Side-chain changes in an antibody Fv against Trypanozoon protein yippee-like

The target is protein yippee-like from Trypanozoon: MVQRIRVLHCGVDSYGCGHCGAYFCDKSDVISRNFNGKFGKAYLVSRCFNFYFGPAEEKELMTGKHIVRDAFCSNCDSYFGWTYDFAYEDKERYKVSRFVVERQLLQAIAAGPAAGS

The starting Fv, numbered sequentially along each chain: VH: EVQLQQSGAELVKPGASVKLSCTASGFTSSILSIHWVKQRPEKGLEWIGRIRRYDGDTKYDPKFQDKATITADTSSNTAYLQLSSLTSEDTAVYYCAGTDKYALAYWGQGTTLTVSS VL: DIQMTQSPASLSASVGETVTITCRASGNIGYYFAWYQQKQGKSPQLLVYNVNNLADGVPSRFSGSGSGTQYSLKINSLQPEDFGSYYCQHDYNGYYTFGGGTKLEIK

Computed backbone of the complex, before any changes:
Amino acid sequence: MVQRIRVLHCGVDSYGCGHCGAYFCDKSDVISRNFNGKFGKAYLVSRCFNFYFGPAEEKELMTGKHIVRDAFCSNCDSYFGWTYDFAYEDKERYKVSRFVVERQLLQAIAAGPAAGS
Amino acid sequence: EVQLQQSGAELVKPGASVKLSCTASGFTSSILSIHWVKQRPEKGLEWIGRIRRYDGDTKYDPKFQDKATITADTSSNTAYLQLSSLTSEDTAVYYCAGTDKYALAYWGQGTTLTVSS
Amino acid sequence: DIQMTQSPASLSASVGETVTITCRASGNIGYYFAWYQQKQGKSPQLLVYNVNNLADGVPSRFSGSGSGTQYSLKINSLQPEDFGSYYCQHDYNGYYTFGGGTKLEIK
Repeated sequence: MVQRIRVLHCGVDSYGCGHCGAYFCDKSDVISRNFNGKFGKAYLVSRCFNFYFGPAEEKELMTGKHIVRDAFCSNCDSYFGWTYDFAYEDKERYKVSRFVVERQLLQAIAAGPAAGS
Repeated sequence: EVQLQQSGAELVKPGASVKLSCTASGFTSSILSIHWVKQRPEKGLEWIGRIRRYDGDTKYDPKFQDKATITADTSSNTAYLQLSSLTSEDTAVYYCAGTDKYALAYWGQGTTLTVSS
Repeated sequence: DIQMTQSPASLSASVGETVTITCRASGNIGYYFAWYQQKQGKSPQLLVYNVNNLADGVPSRFSGSGSGTQYSLKINSLQPEDFGSYYCQHDYNGYYTFGGGTKLEIK
């Protein structure tokens, strides 16, 4: 388990759980939009909050063999993506410790009034 | 393959407490939470609550909040349902069920509880 | 508090017929919606998850649909093994609610 702290966020455009609305990441945390999950388009993001991991699994992906763990919302248990624990190919190692979030399983949360203004 | 094995039938008197068990075997790492479901004779299914594997967090349907206590022993892959202050309304079959990442994919065989004077 | 009304409560049909079972909610429920089958004397089994995805091993004659407040399970060309009880279920922020059930009997 990587993170157990409930994090609340405002002031920037973000993505949250499509089910319950718990904050996951800022839109600026998106590294790449050229990923795919079970439910279509997915994003590689640099960090995520308010989640927990499933078991580590070795998987043969189109880009080679990886060790991954599914990610779940800590508020409502909904699956939303996965993380890379390890990539066997050197050129794929930029993904390690980053998250793929499935766009159809997110909701966009518009920035509210800026904090500390 | 995942299997959920429940404890045997119970015959108890009103006012007593009972503790039912549900033990997982097989590929148990795929089970994210254990849920408990009540079914009275010739009635439908009622969700009682769940316990989450990674941190032991519980959620309950409000009508069972003061009736049921769900616990787990991760070392034995066993979840428990304790029912207190038993009445004839507690006579039912109790199922444990395990979530995969989408739904209640794994079901135990059920435990019949009879509350009779 | 969202109420689920499953209809019909019972249904008689012949092998080969097509039937539809409906669940209606008192307010909007989301994508996390499932259907279960329970044969006499047995545990429930998952049929459909996330509105319209068939669980492993479920025949293609079953299909789920719906959005908002109304969701349906359709069974095309009923087979003898399809008779039993059916339950819808929604997941609201991790809290589950089952419909009242539909008993499907042979005519």

All structures and binding outcomes here are computational predictions, and none comes from an assay.

Our calculations indicate that heavy p.Lys59Tyr with light p.Asp91Glu strongly disfavors complex formation relative to the template, the best design so far and initially the starting Fv. In the template, heavy Lys59 hydrogen bonds to the backbone of target Asn75, while light Asp91 rests against target His19 and bonds to it through its own backbone. The variant cannot be placed reliably on the target, and either change could be responsible.

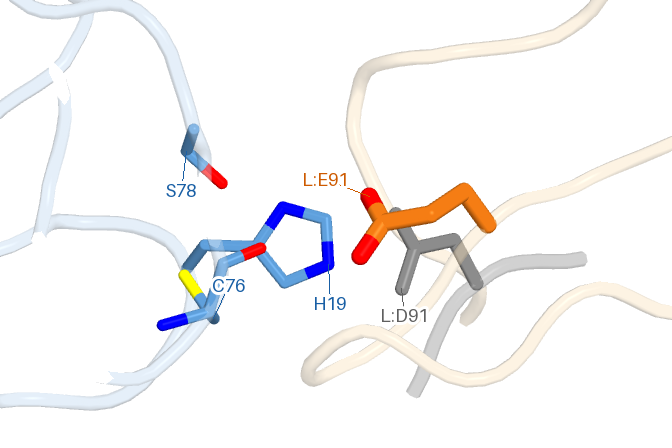
Light p.Asp91Glu near target His19, Cys76 and Ser78, with the old side chain gray, the new one orange and target residues blue. Each close-up shows one of several predicted models, with close polar atoms joined by dashes; the text follows the consensus of the predictions, so the two can differ.

For the heavy p.Ser29Glu variant, we expect binding on par with the template's. Both side chains lie against target Pro55 from CDR-H1, and the new carboxylate finds no charged partner. The template stands.

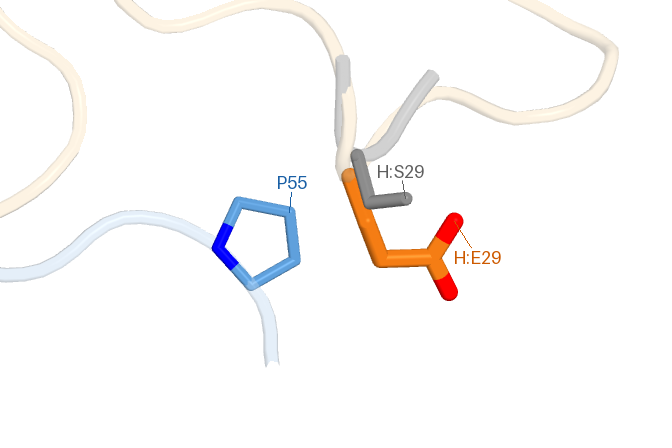
Heavy p.Ser29Glu beside target Pro55.

With light p.Tyr32Gln and p.Gly94Tyr, the binder is predicted to grip more loosely than the template. The CDR-L1 ring at light 32 lies against target His19 and Ser78, whereas glutamine only brushes Ser78 and Tyr79. Light Gly94 grazes target His19 and Cys76, and its replacement makes no lasting contact. Light Tyr31 and Tyr92 pick up packing, but both heavy Lys101 and Tyr102 lose some, and the light Asp91 backbone bond disappears. Those losses may outweigh the gains.

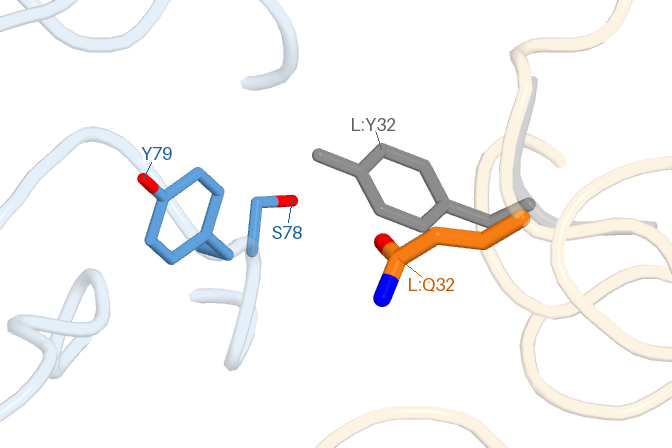
Light p.Tyr32Gln near target Ser78 and Tyr79, with the old binder laid onto the new pose.

Calculations indicate that heavy p.Asp55Arg with light p.Tyr32Arg disfavors the complex. Heavy 55 moves from grazing target Arg4 to packing on target Tyr52, and light Arg32 keeps the tyrosine's partners. However, the binder shifts. The light chain gains contacts while heavy Arg52 and Tyr54 leave target Tyr52 and heavy Lys59 loses its hydrogen bond, which suggests that disturbing CDR-H2 is costly.

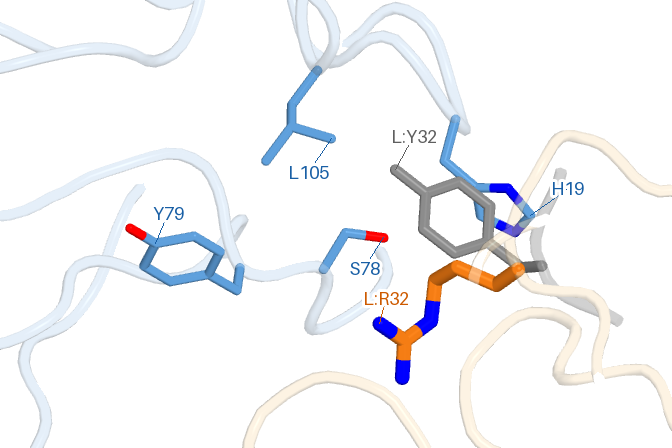
Light p.Tyr32Arg among target His19, Ser78, Tyr79 and Leu105.

For heavy p.Ser29Glu combined with p.Thr99Lys, we expect stronger binding than the template's. Heavy Glu29 again lies against target Pro55. In CDR-H3, Thr99 has no stable contact, while lysine just reaches target Asp77. Since the glutamate alone is neutral, the lysine probably supplies the gain, perhaps through charge attraction, although no salt bridge appears. Both changes enter the template.

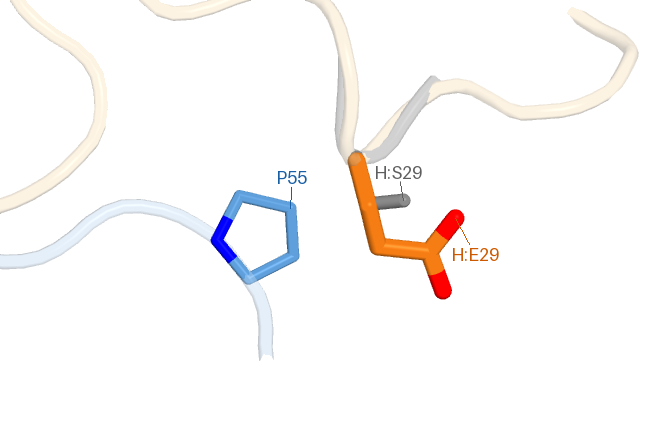
Heavy p.Ser29Glu next to target Pro55.

Once heavy p.Lys99Tyr is made, the modelled grip is much looser. The tyrosine packs on target Asp77 and hydrogen bonds to its backbone, and heavy Tyr102 gains a bond to target Lys38 while leaving target Tyr79. The added contacts do not explain the result. Losing the positive charge and crowding the neighboring ring are plausible costs.

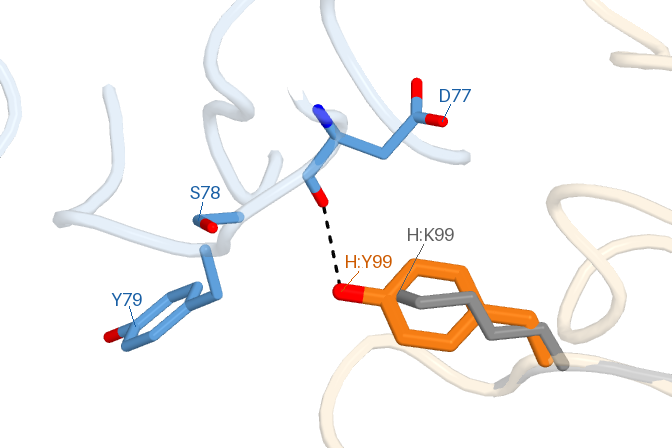
Heavy p.Lys99Tyr near target Asp77, Ser78 and Tyr79.

Our calculations indicate that heavy p.Tyr54Val with p.Tyr102Phe favors complex formation. Heavy Val54 still packs on target Tyr52, and heavy Phe102 keeps target Lys38, Phe39 and Tyr79. Valine offers a compact hydrophobic surface, and phenylalanine may suit its partly aromatic surroundings without a hydroxyl to accommodate. The unchanged partners do not reveal which change helps. Both are carried forward.

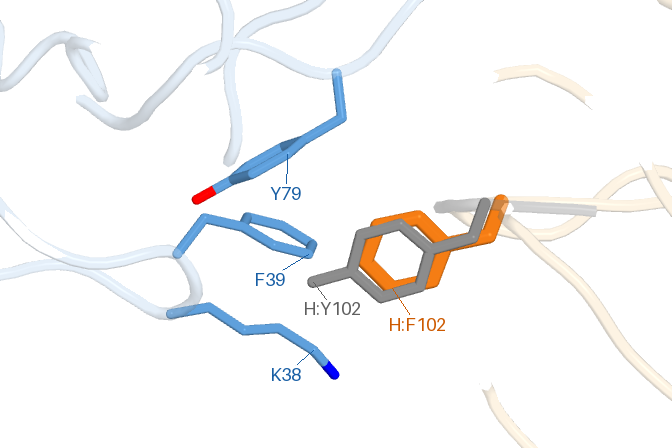
Heavy p.Tyr102Phe with target Lys38, Phe39 and Tyr79.

For the variant with light p.Tyr32Thr and p.Asn93Gln, we expect far weaker binding. Light Thr32 keeps target His19 and adds a hydrogen bond to it, but no longer reaches Ser78. In CDR-L3, Gln93 preserves the asparagine's backbone bond to target His19 and its packing on Cys20. Such modest differences hardly account for so large a drop, though losing the broad ring at light 32 may contribute.

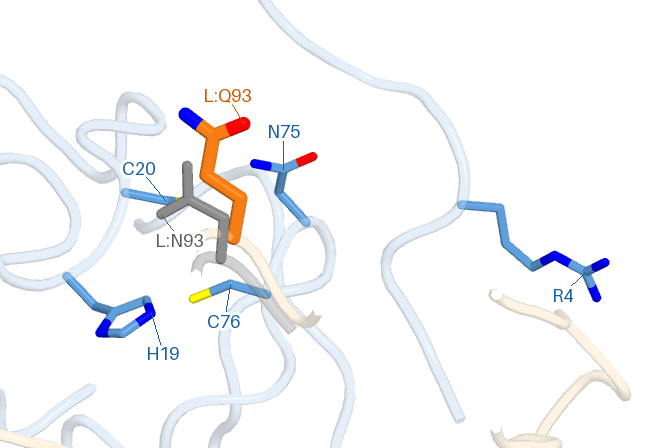
Light p.Asn93Gln near target Arg4, His19, Cys20, Asn75 and Cys76.

With heavy p.Lys101Arg and light p.Gly94Arg, the predicted grip is much looser than the template's. Heavy Lys101 forms a salt bridge with target Asp70 and lies along Phe72 and Tyr79. Arginine keeps the bridge but loses Tyr79 and comes close to the like charge of target Lys59. Light Arg94 holds no contact. Light Tyr32 gains target Tyr79, but heavy Phe102 leaves it, and light Asp91 loses target His19, echoing the bond lost in the light Tyr94 variant. Repulsion and a distorted CDR-L3 could both matter.

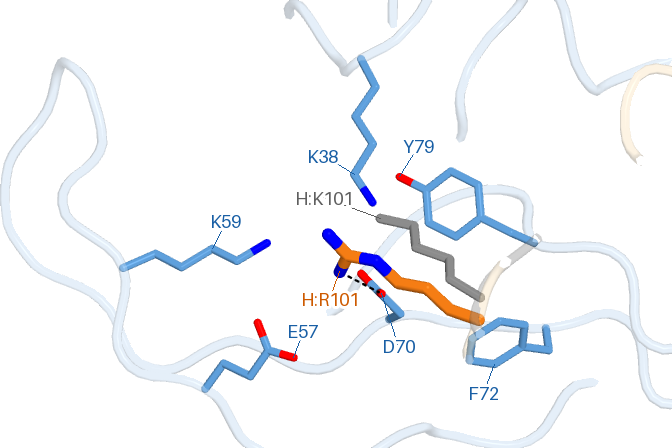
Heavy p.Lys101Arg among target Lys38, Glu57, Lys59, Asp70, Phe72 and Tyr79.

Calculations indicate that heavy p.Lys99Gln with p.Phe102Lys strongly disfavors the complex. Neither new side chain stays in contact with the target, and heavy Lys101 loses its packing on target Asp70 and Tyr79. A lysine is probably a poor substitute for a ring beside target Lys38 and Phe39, but the charge near target Asp77 is removed too, so the blame cannot be divided.

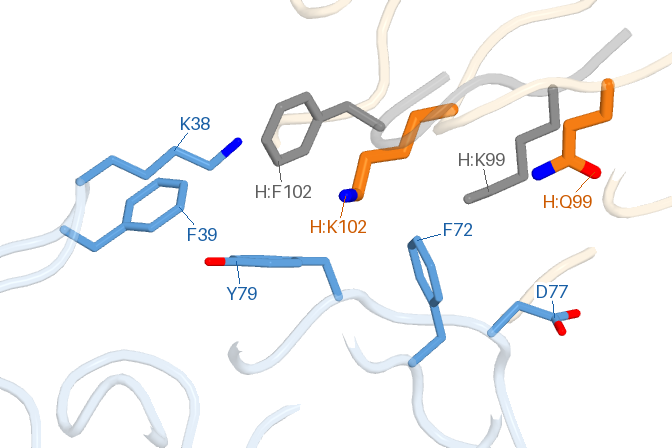
Heavy p.Phe102Lys and p.Lys99Gln near target Lys38, Phe39, Phe72, Asp77 and Tyr79.

For the heavy p.Arg52Leu variant, we expect far weaker binding. This CDR-H2 arginine packs on target Tyr52 and Ser74, hydrogen bonds to the Ser74 backbone and forms a salt bridge with Asp77. Leucine retains only the Tyr52 contact, and light Asn93 also comes away from target Cys20. New contacts from heavy Asp55 and Asp57 to target Arg4 apparently cannot replace the arginine's polar bonds.

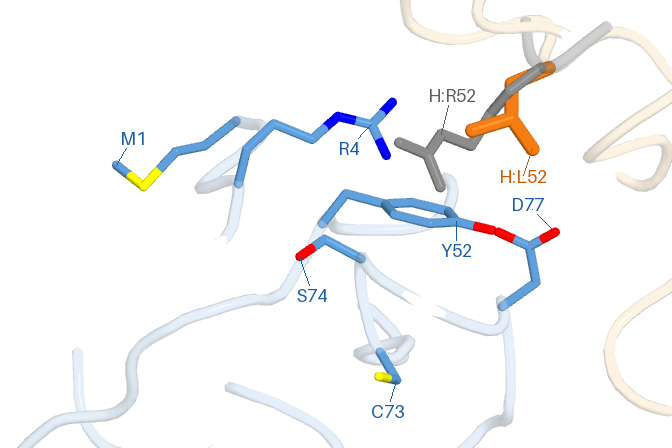
Heavy p.Arg52Leu near target Arg4, Tyr52, Cys73, Ser74 and Asp77.

Once heavy p.Leu32Arg is made, the binder is predicted to hold the target more loosely. Both CDR-H1 side chains pack on target Phe72, so the contacts alone give no reason. This strand surface probably prefers a hydrophobic neighbor to an unpaired charge.

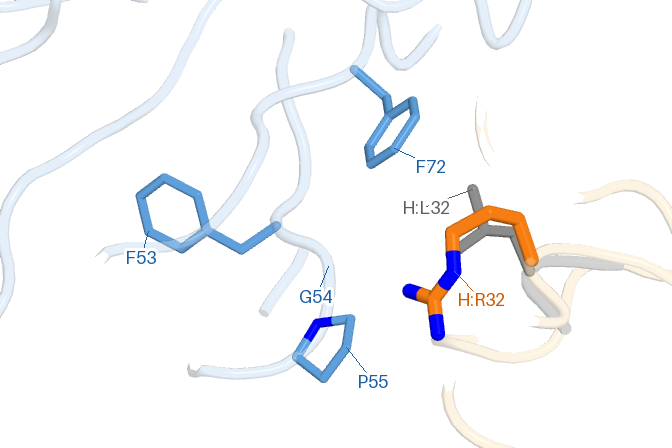
Heavy p.Leu32Arg with target Phe53, Gly54, Pro55 and Phe72.

Our calculations indicate that heavy p.Arg52Asp strongly disfavors complex formation, and no dependable binding arrangement emerges. Aspartate lacks the arginine's reach and hydrogen bond donors, and would be expected to repel its former partner, target Asp77.

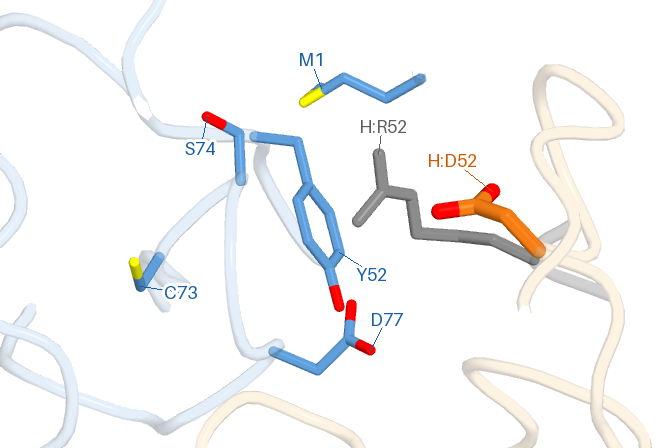
Heavy p.Arg52Asp near target Tyr52, Cys73, Ser74 and Asp77, with the variant laid onto the earlier design's pose.

For heavy p.Arg52Asn with p.Phe102Val, we expect far weaker binding, again with an uncertain placement. Asparagine is too short and uncharged to reproduce the bridge to target Asp77, and valine offers less surface to target Lys38, Phe39 and Tyr79. The effects are not separable, but all the replacements at heavy 52 are consistent with a need for length and positive charge.

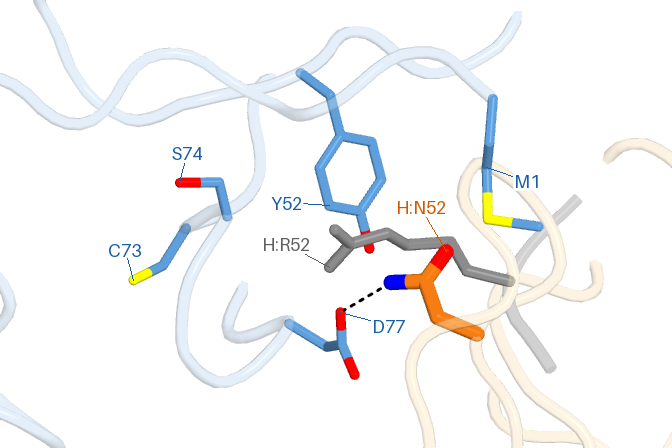
Heavy p.Arg52Asn near target Tyr52, Cys73, Ser74 and Asp77.

Once light p.Asn53Asp is made, the modelled grip is tighter than the template's. The CDR-L2 asparagine has no persistent contact, whereas aspartate forms a salt bridge with target Lys38. Adding a complementary charge with almost no change in shape is the likely reason, and the change is kept.

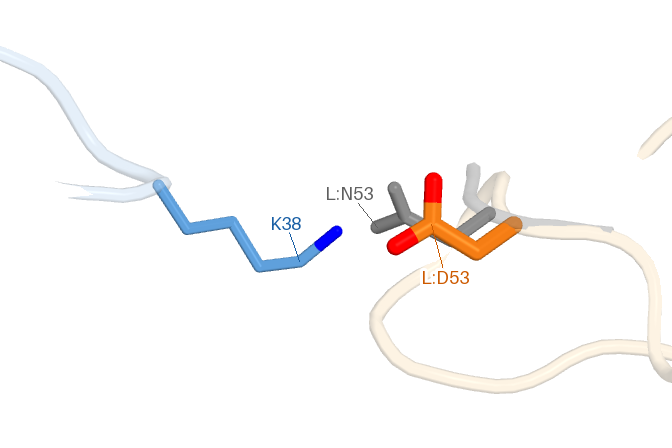
Light p.Asn53Asp beside target Lys38.

The best design overall carries heavy p.Ser29Glu, p.Tyr54Val, p.Thr99Lys and p.Tyr102Phe with light p.Asn53Asp. It is predicted to bind far better than the starting Fv, with a confidently modelled interface.

Its sequence is: VH: EVQLQQSGAELVKPGASVKLSCTASGFTESILSIHWVKQRPEKGLEWIGRIRRVDGDTKYDPKFQDKATITADTSSNTAYLQLSSLTSEDTAVYYCAGKDKFALAYWGQGTTLTVSS VL: DIQMTQSPASLSASVGETVTITCRASGNIGYYFAWYQQKQGKSPQLLVYNVNDLADGVPSRFSGSGSGTQYSLKINSLQPEDFGSYYCQHDYNGYYTFGGGTKLEIK

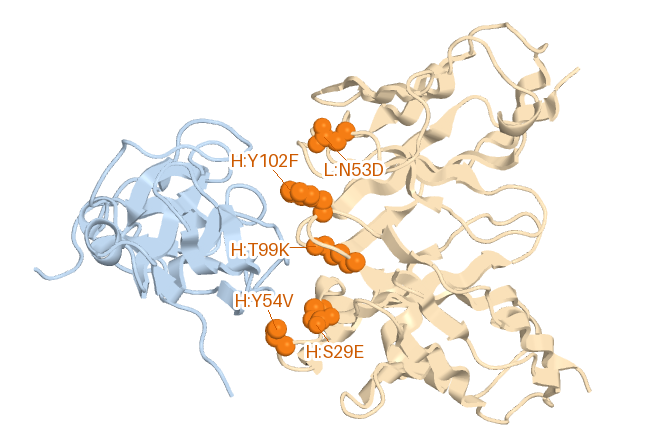
The final complex, with the target pale blue, the binder pale orange and side chains that differ from the start as orange spheres.

The predictions favor a binder that matches the target's charges. Target Asp77 takes salt bridges from heavy Arg50 and Arg52, and seems to benefit from a nearby lysine at heavy 99. Target Asp70 pairs with heavy Lys101, and target Lys38 with an aspartate at light 53. Between these, the models favor hydrophobic packing: leucine at heavy 32 on target Phe72, and a ring at heavy 102 against target Phe39 and Tyr79. Valine suffices at heavy 54, and heavy 29 accepts serine or glutamate.

The predictions argue against replacing heavy Arg52, charging heavy 32 or putting tyrosine at heavy 99. With less certainty, because the changes came in pairs, they favor keeping heavy Lys59 and Lys101, light Gly94, and light Tyr32, Asp91 and Asn93 around target His19. Extra contacts are a poor guide when they come at the expense of these.